# A nanobody against a PC4 domain protein

The target is the transcriptional coactivator p15 (PC4) C-terminal domain-containing protein from Amygdalobacter.

Target sequence: MDTQTTSTNRRREPNETVKFVIKRHIAVLSEANSGWKRELNIVAWNDGPERYDIRDWNPEHKKMGRGIGLNENEVTALVKALSA

Starting nanobody, numbered sequentially: QVQLQESGGGLVQAGGSLRLSCAASGHTSDILVMGWFRQAPGKEREFVGAIFWFIGSTSYADSVKDRFTISRDNAKNTVYLEMNNLKPEDTAVYYCAAAEKIPLRLDPESKYDYWGQGTQVTVSS

All structures and effects on binding here are computer predictions, not laboratory measurements.

## The binder's CDR2 and CDR3 loops

Q: Does F52L+I102L help or harm predicted binding?

A: Neither, really. The starting nanobody has no reliable pose for comparison. In the mutant, L52 in CDR2 grazes target R24 and I26, while L102 in CDR3 packs against target Y52 and V75 and forms backbone hydrogen bonds with Y52 and T76. These contacts bring no clear gain, so the start remains the working design.

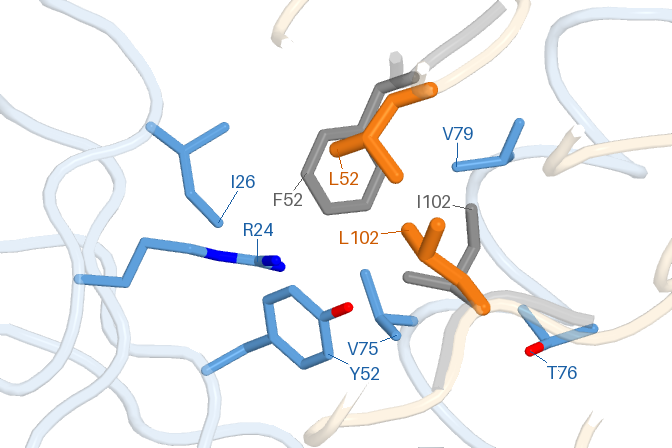
F52L+I102L near target R24, I26, Y52 and V75, with old side chains gray, new ones orange and target residues blue. Throughout, dashed lines are the polar contacts of just the one model drawn; the text follows the consensus of the predictions, so the two can differ.

Q: Is binding predicted to be better after I102K?

A: No, worse. A charged lysine may suit this CDR3 position less than a hydrophobic residue, though neither version has a dependable pose to show it.

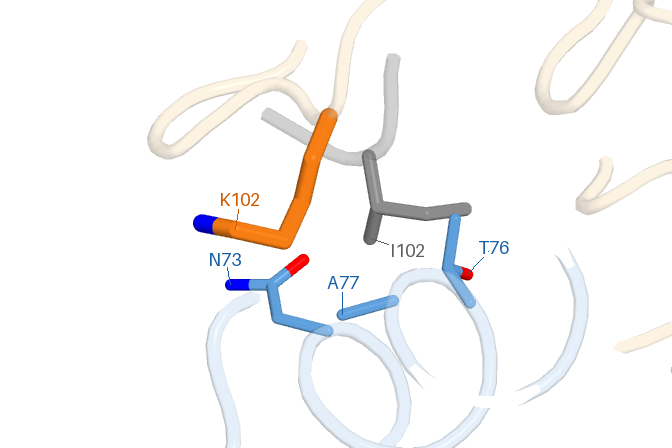
I102K near target N73, T76 and A77, with the old binder overlaid on the new pose.

Q: Is the K101R mutant expected to bind less or more avidly than the working design?

A: About equally. Arginine preserves this CDR3 position's positive charge, and the placement stays uncertain.

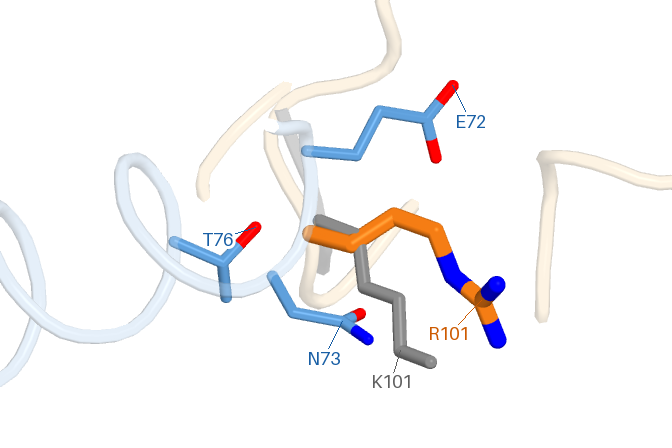
K101R near target E72, N73 and T76.

Q: Is P103R+L104F a weaker or stronger predicted partner?

A: Apparently neither. CDR3 trades a rigid proline for a charge and gains an aromatic ring, yet still finds no convincing position on the target.

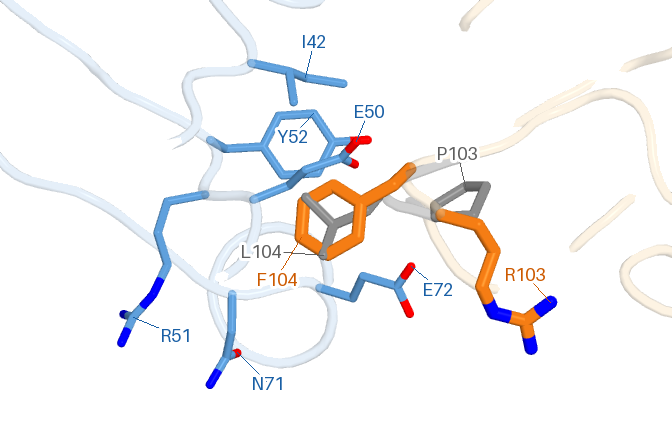
P103R+L104F near target E50, R51, Y52 and E72.

Q: Is F54L+R105F harmful or helpful to the modelled complex?

A: Roughly neutral. CDR2 loses a ring and CDR3 swaps a charge for one, with no trustworthy contacts before or after.

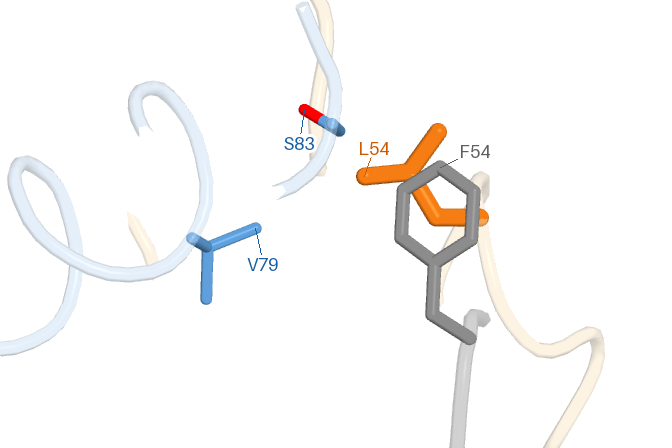
F54L near target V79 and S83.

Q: Does F54L+I55L help or harm predicted binding?

A: Neither. Both CDR2 positions stay hydrophobic and the pose stays unresolved. The working design is still the starting sequence.

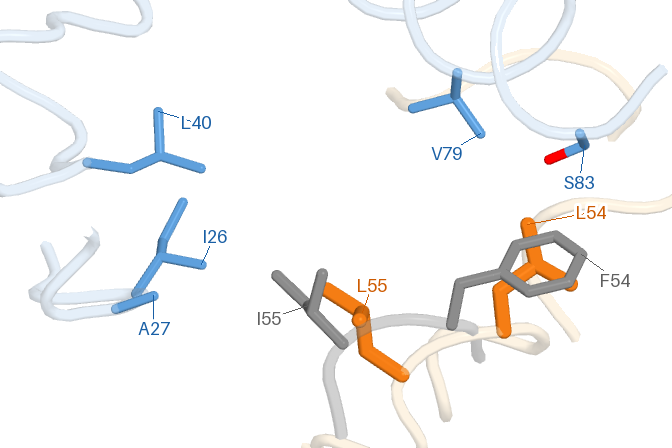
F54L+I55L near target I26, L40, V79 and S83.

## CDR3 and CDR1

Q: Is binding predicted to be better after I102L+L104Y?

A: Better, yes, and a defined pose emerges. Binder L102 packs against target Y52 and the helix residues V75 and V79, forming backbone hydrogen bonds with Y52 and T76. Binder Y104 lies against target E50, R51, Y52, N71 and E72. Its backbone hydrogen-bonds to R24 and E72, and it also bonds to the backbone of E72.

Leucine plausibly suits the hydrophobic patch, while tyrosine offers its more polar surroundings both a broad ring and a hydroxyl. Neither mutation is tested alone, so they share the credit. This mutant becomes the working design.

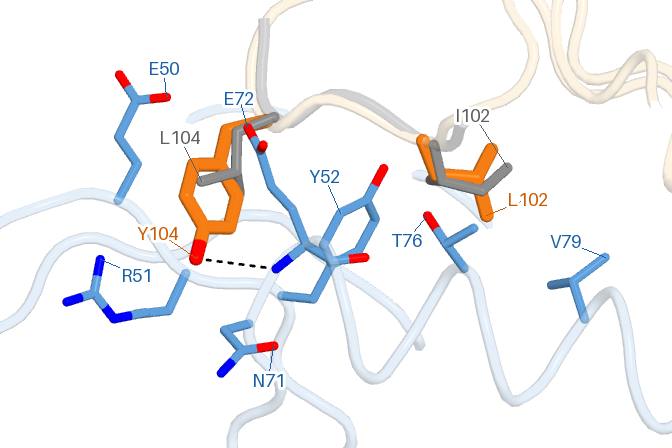
I102L+L104Y near target E50, R51, Y52, E72, T76 and V79.

Q: Is L32F+L106R expected to bind less or more avidly?

A: Far less avidly. In the working design, L32 in CDR1 rests on target T76 and K80, and L106 in CDR3 on target R24. The mutant loses its defined pose. Phenylalanine could crowd the helix, or the new arginine could repel R24.

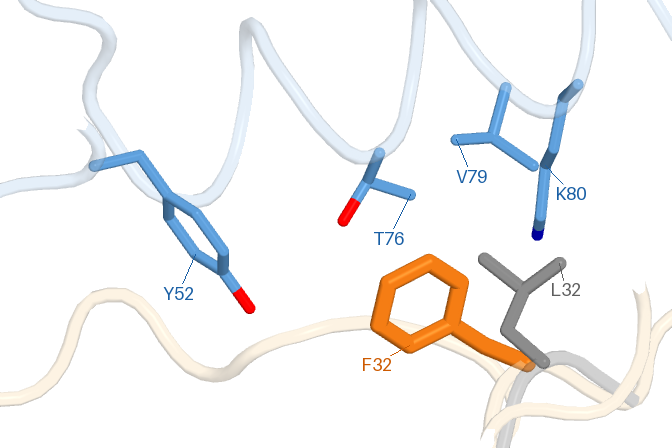
L32F near target T76, V79 and K80, with the mutant overlaid on the earlier pose.

Q: Is D30N+L102V a weaker or stronger predicted partner?

A: Weaker, it appears, and its placement is unreliable. Binder D30 in CDR1 only brushes target K80, though asparagine removes any charge attraction between them. Valine, shorter and branched close to the backbone, may not fill the space L102 occupies against target Y52, V75 and V79. Either could be responsible.

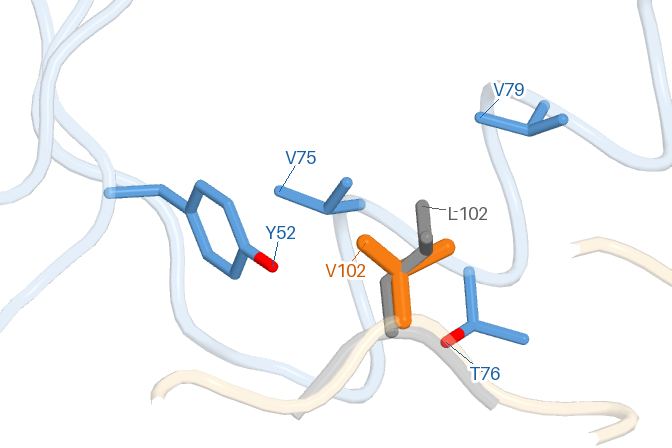
L102V near target Y52, V75, T76 and V79.

Q: Is Y104R+L106I harmful or helpful to the modelled complex?

A: Very harmful, and no credible pose remains. Arginine replaces the ring that spans target E50 to Y52, N71 and E72, and may put a positive charge close to target R51. Isoleucine also reshapes the side chain resting on target R24, so the causes cannot be separated.

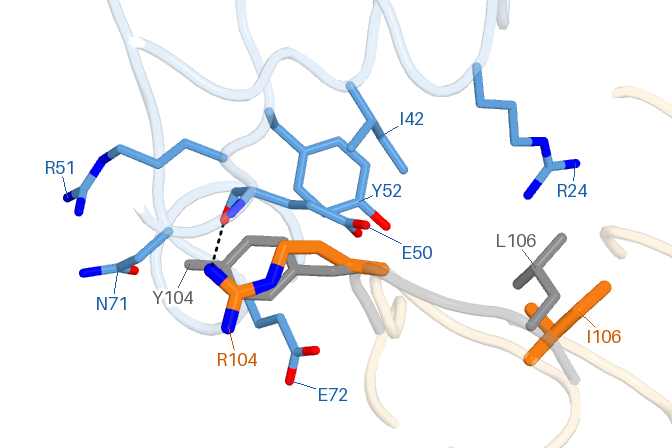
Y104R+L106I near target R24, E50, R51, Y52 and E72.

## The target's strands and helix

Q: Does S57L help or harm predicted binding?

A: Neither, really. Binder S57 in CDR2 touches target I26 and hydrogen-bonds to its backbone. Leucine gives up that bond but packs on both R24 and I26, and binder K111 gains a salt bridge with target E72. The gains and loss may cancel. The working design keeps serine.

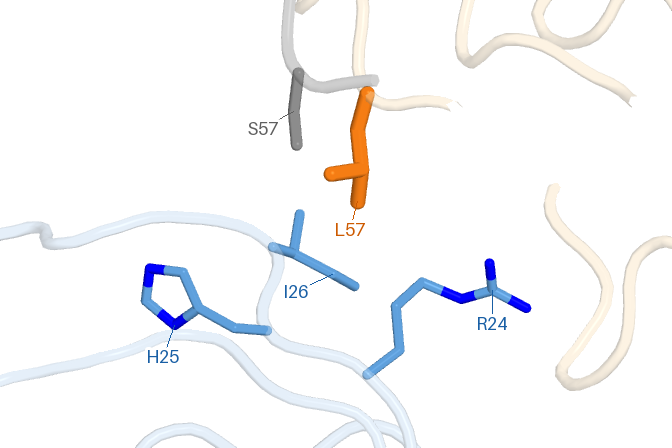
S57L near target R24, H25 and I26.

Q: Is binding predicted to be better after L32Q+P103Y?

A: Better, yes. Binder Q32 touches target V79, where leucine touches T76 and K80. Binder Y103 keeps proline's backbone hydrogen bond to target Y52 and adds packing against E72. Nearby, binder K101 now packs and forms a salt bridge with target E72 and hydrogen-bonds to N73, while binder E100 loses a backbone bond to target K80.

CDR3 seems to settle more closely around E72, though either mutation could drive that. Both join the working design.

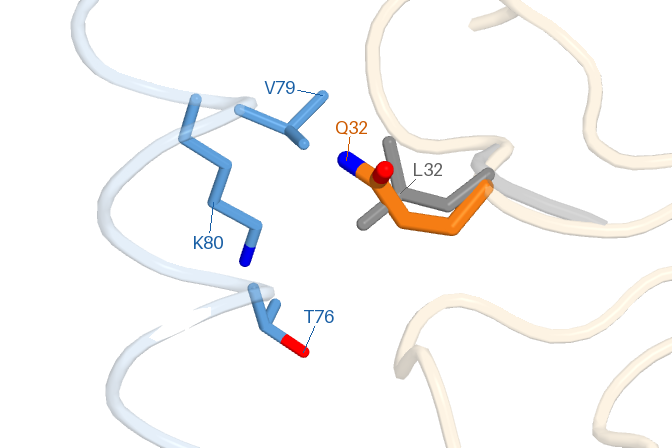
L32Q near target T76, V79 and K80.

Q: Is L102Y+Y104R expected to bind less or more avidly?

A: Far less avidly, with no dependable pose. Both central CDR3 side chains change. Tyrosine may be too bulky for the leucine's place against target Y52, V75 and V79, and arginine again removes the ring lying along target E50 to Y52.

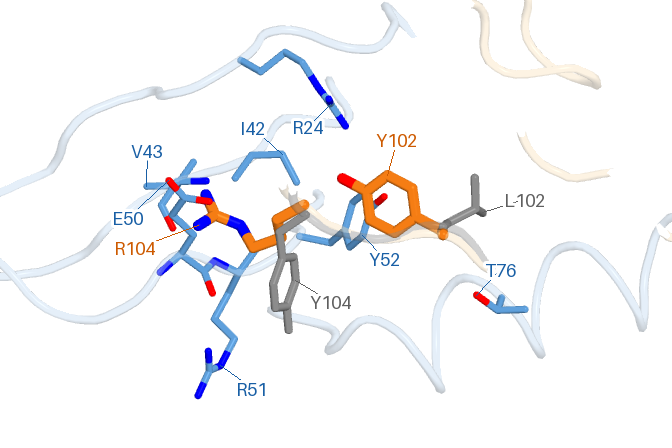
L102Y+Y104R near target R24, I42, R51, Y52 and T76, with the mutant overlaid on the earlier pose.

Q: Is S59Y+Y104K a weaker or stronger predicted partner?

A: Much weaker, it appears, and the pose becomes uncertain. Binder S59 in CDR2 merely skims target R24, whereas Y104 has extensive contacts. Every mutant with a positive charge at 104 fares badly, suggesting that a flexible cation cannot replace the ring despite the nearby target E50 and E72. Each carries a second mutation, however, and a bulky Y59 could contribute here.

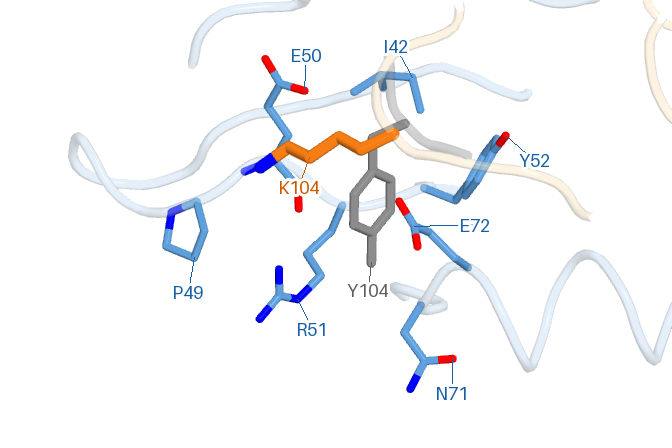
Y104K near target E50, R51, Y52 and E72, with the mutant overlaid on the earlier pose.

Q: Is S57F+R105T harmful or helpful to the modelled complex?

A: Very harmful, leaving no reliable placement. Phenylalanine cannot make serine's hydrogen bond to the backbone of target I26, but leucine loses that bond without penalty, so ring bulk is a likelier concern. Binder R105 only grazes target E50, yet losing its charge could matter too.

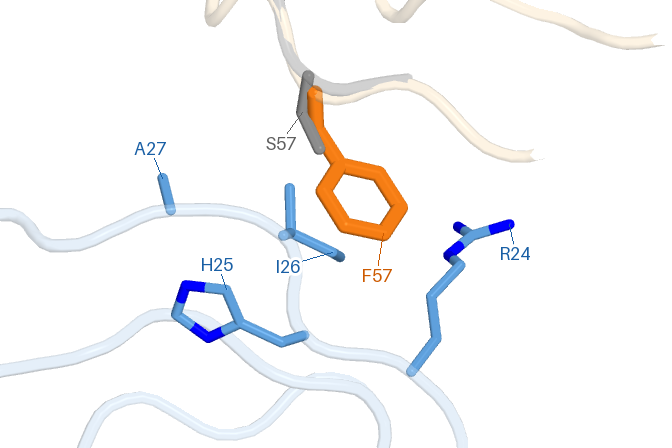
S57F near target R24, H25 and I26, with the mutant overlaid on the earlier pose.

## CDR2 beside target R24 and I26

Q: Does F52L help or harm predicted binding?

A: It helps greatly. Binder F52 packs against target R24, I26 and Y52, whereas leucine makes only glancing contact with R24 and I26. Meanwhile, binder Y104 gains packing on target I42. The smaller side chain may give CDR3 room to seat more fully. That could explain why F52L+I102L brings no gain in the starting nanobody, which lacks Y104. The working design takes on F52L.

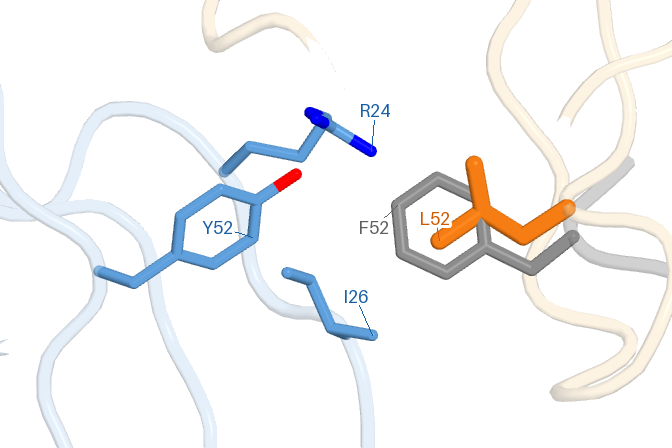
F52L near target R24, I26 and Y52.

Q: Is binding predicted to be better after I55L+S59N?

A: No, far worse. Binder I55 lightly touches target I26 and V79, but L55 packs on target I42 and Y52 and forms a backbone hydrogen bond with R24. Binder N59 loses serine's faint contact with R24. Binder S57 also loses its bond to target I26, and Y104 its packing on I42. The binder seems to shift, with CDR2 taking over surface that CDR3 otherwise uses. Neither mutation is kept.

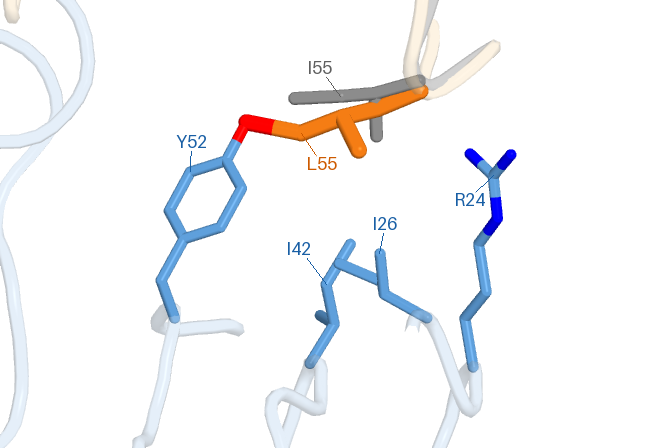
I55L near target R24, I26, I42 and Y52, with the old binder overlaid on the new pose.

## The whole interface

The best design carries L32Q+F52L+I102L+P103Y+L104Y. It is predicted to bind far better than the start, with moderate confidence in its interface.

Final sequence: QVQLQESGGGLVQAGGSLRLSCAASGHTSDIQVMGWFRQAPGKEREFVGAILWFIGSTSYADSVKDRFTISRDNAKNTVYLEMNNLKPEDTAVYYCAAAEKLYYRLDPESKYDYWGQGTQVTVSS

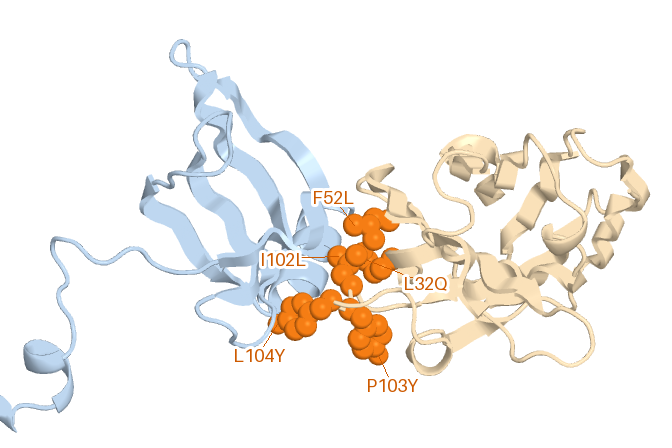
The final complex, with the target pale blue, the binder pale orange and the changed side chains as orange spheres.

The predictions favor a CDR3 that lies across target Y52 and the helix containing E72, V75 and V79, secured by backbone hydrogen bonds from binder positions 102 to 104. They favor leucine at 102 for the hydrophobic patch, tyrosine at 103 against E72, and tyrosine at 104 reaching I42 and E50 to Y52. Binder K101 supplies a positive charge for target E72, and L106 rests on target R24.

Around this core, the favored binder has leucine rather than phenylalanine at 52, and serine or leucine at 57 beside target I26. Its Q32 and F54 lie on the target helix, at T76 and at V79 and S83 respectively.

The predictions argue against lysine at 102. More tentatively, since these appear only in pairs, they disfavor valine or tyrosine at 102, a positive charge at 104 or 106, phenylalanine at 32 or 57, and CDR2 changes that pull Y104 away from target I42.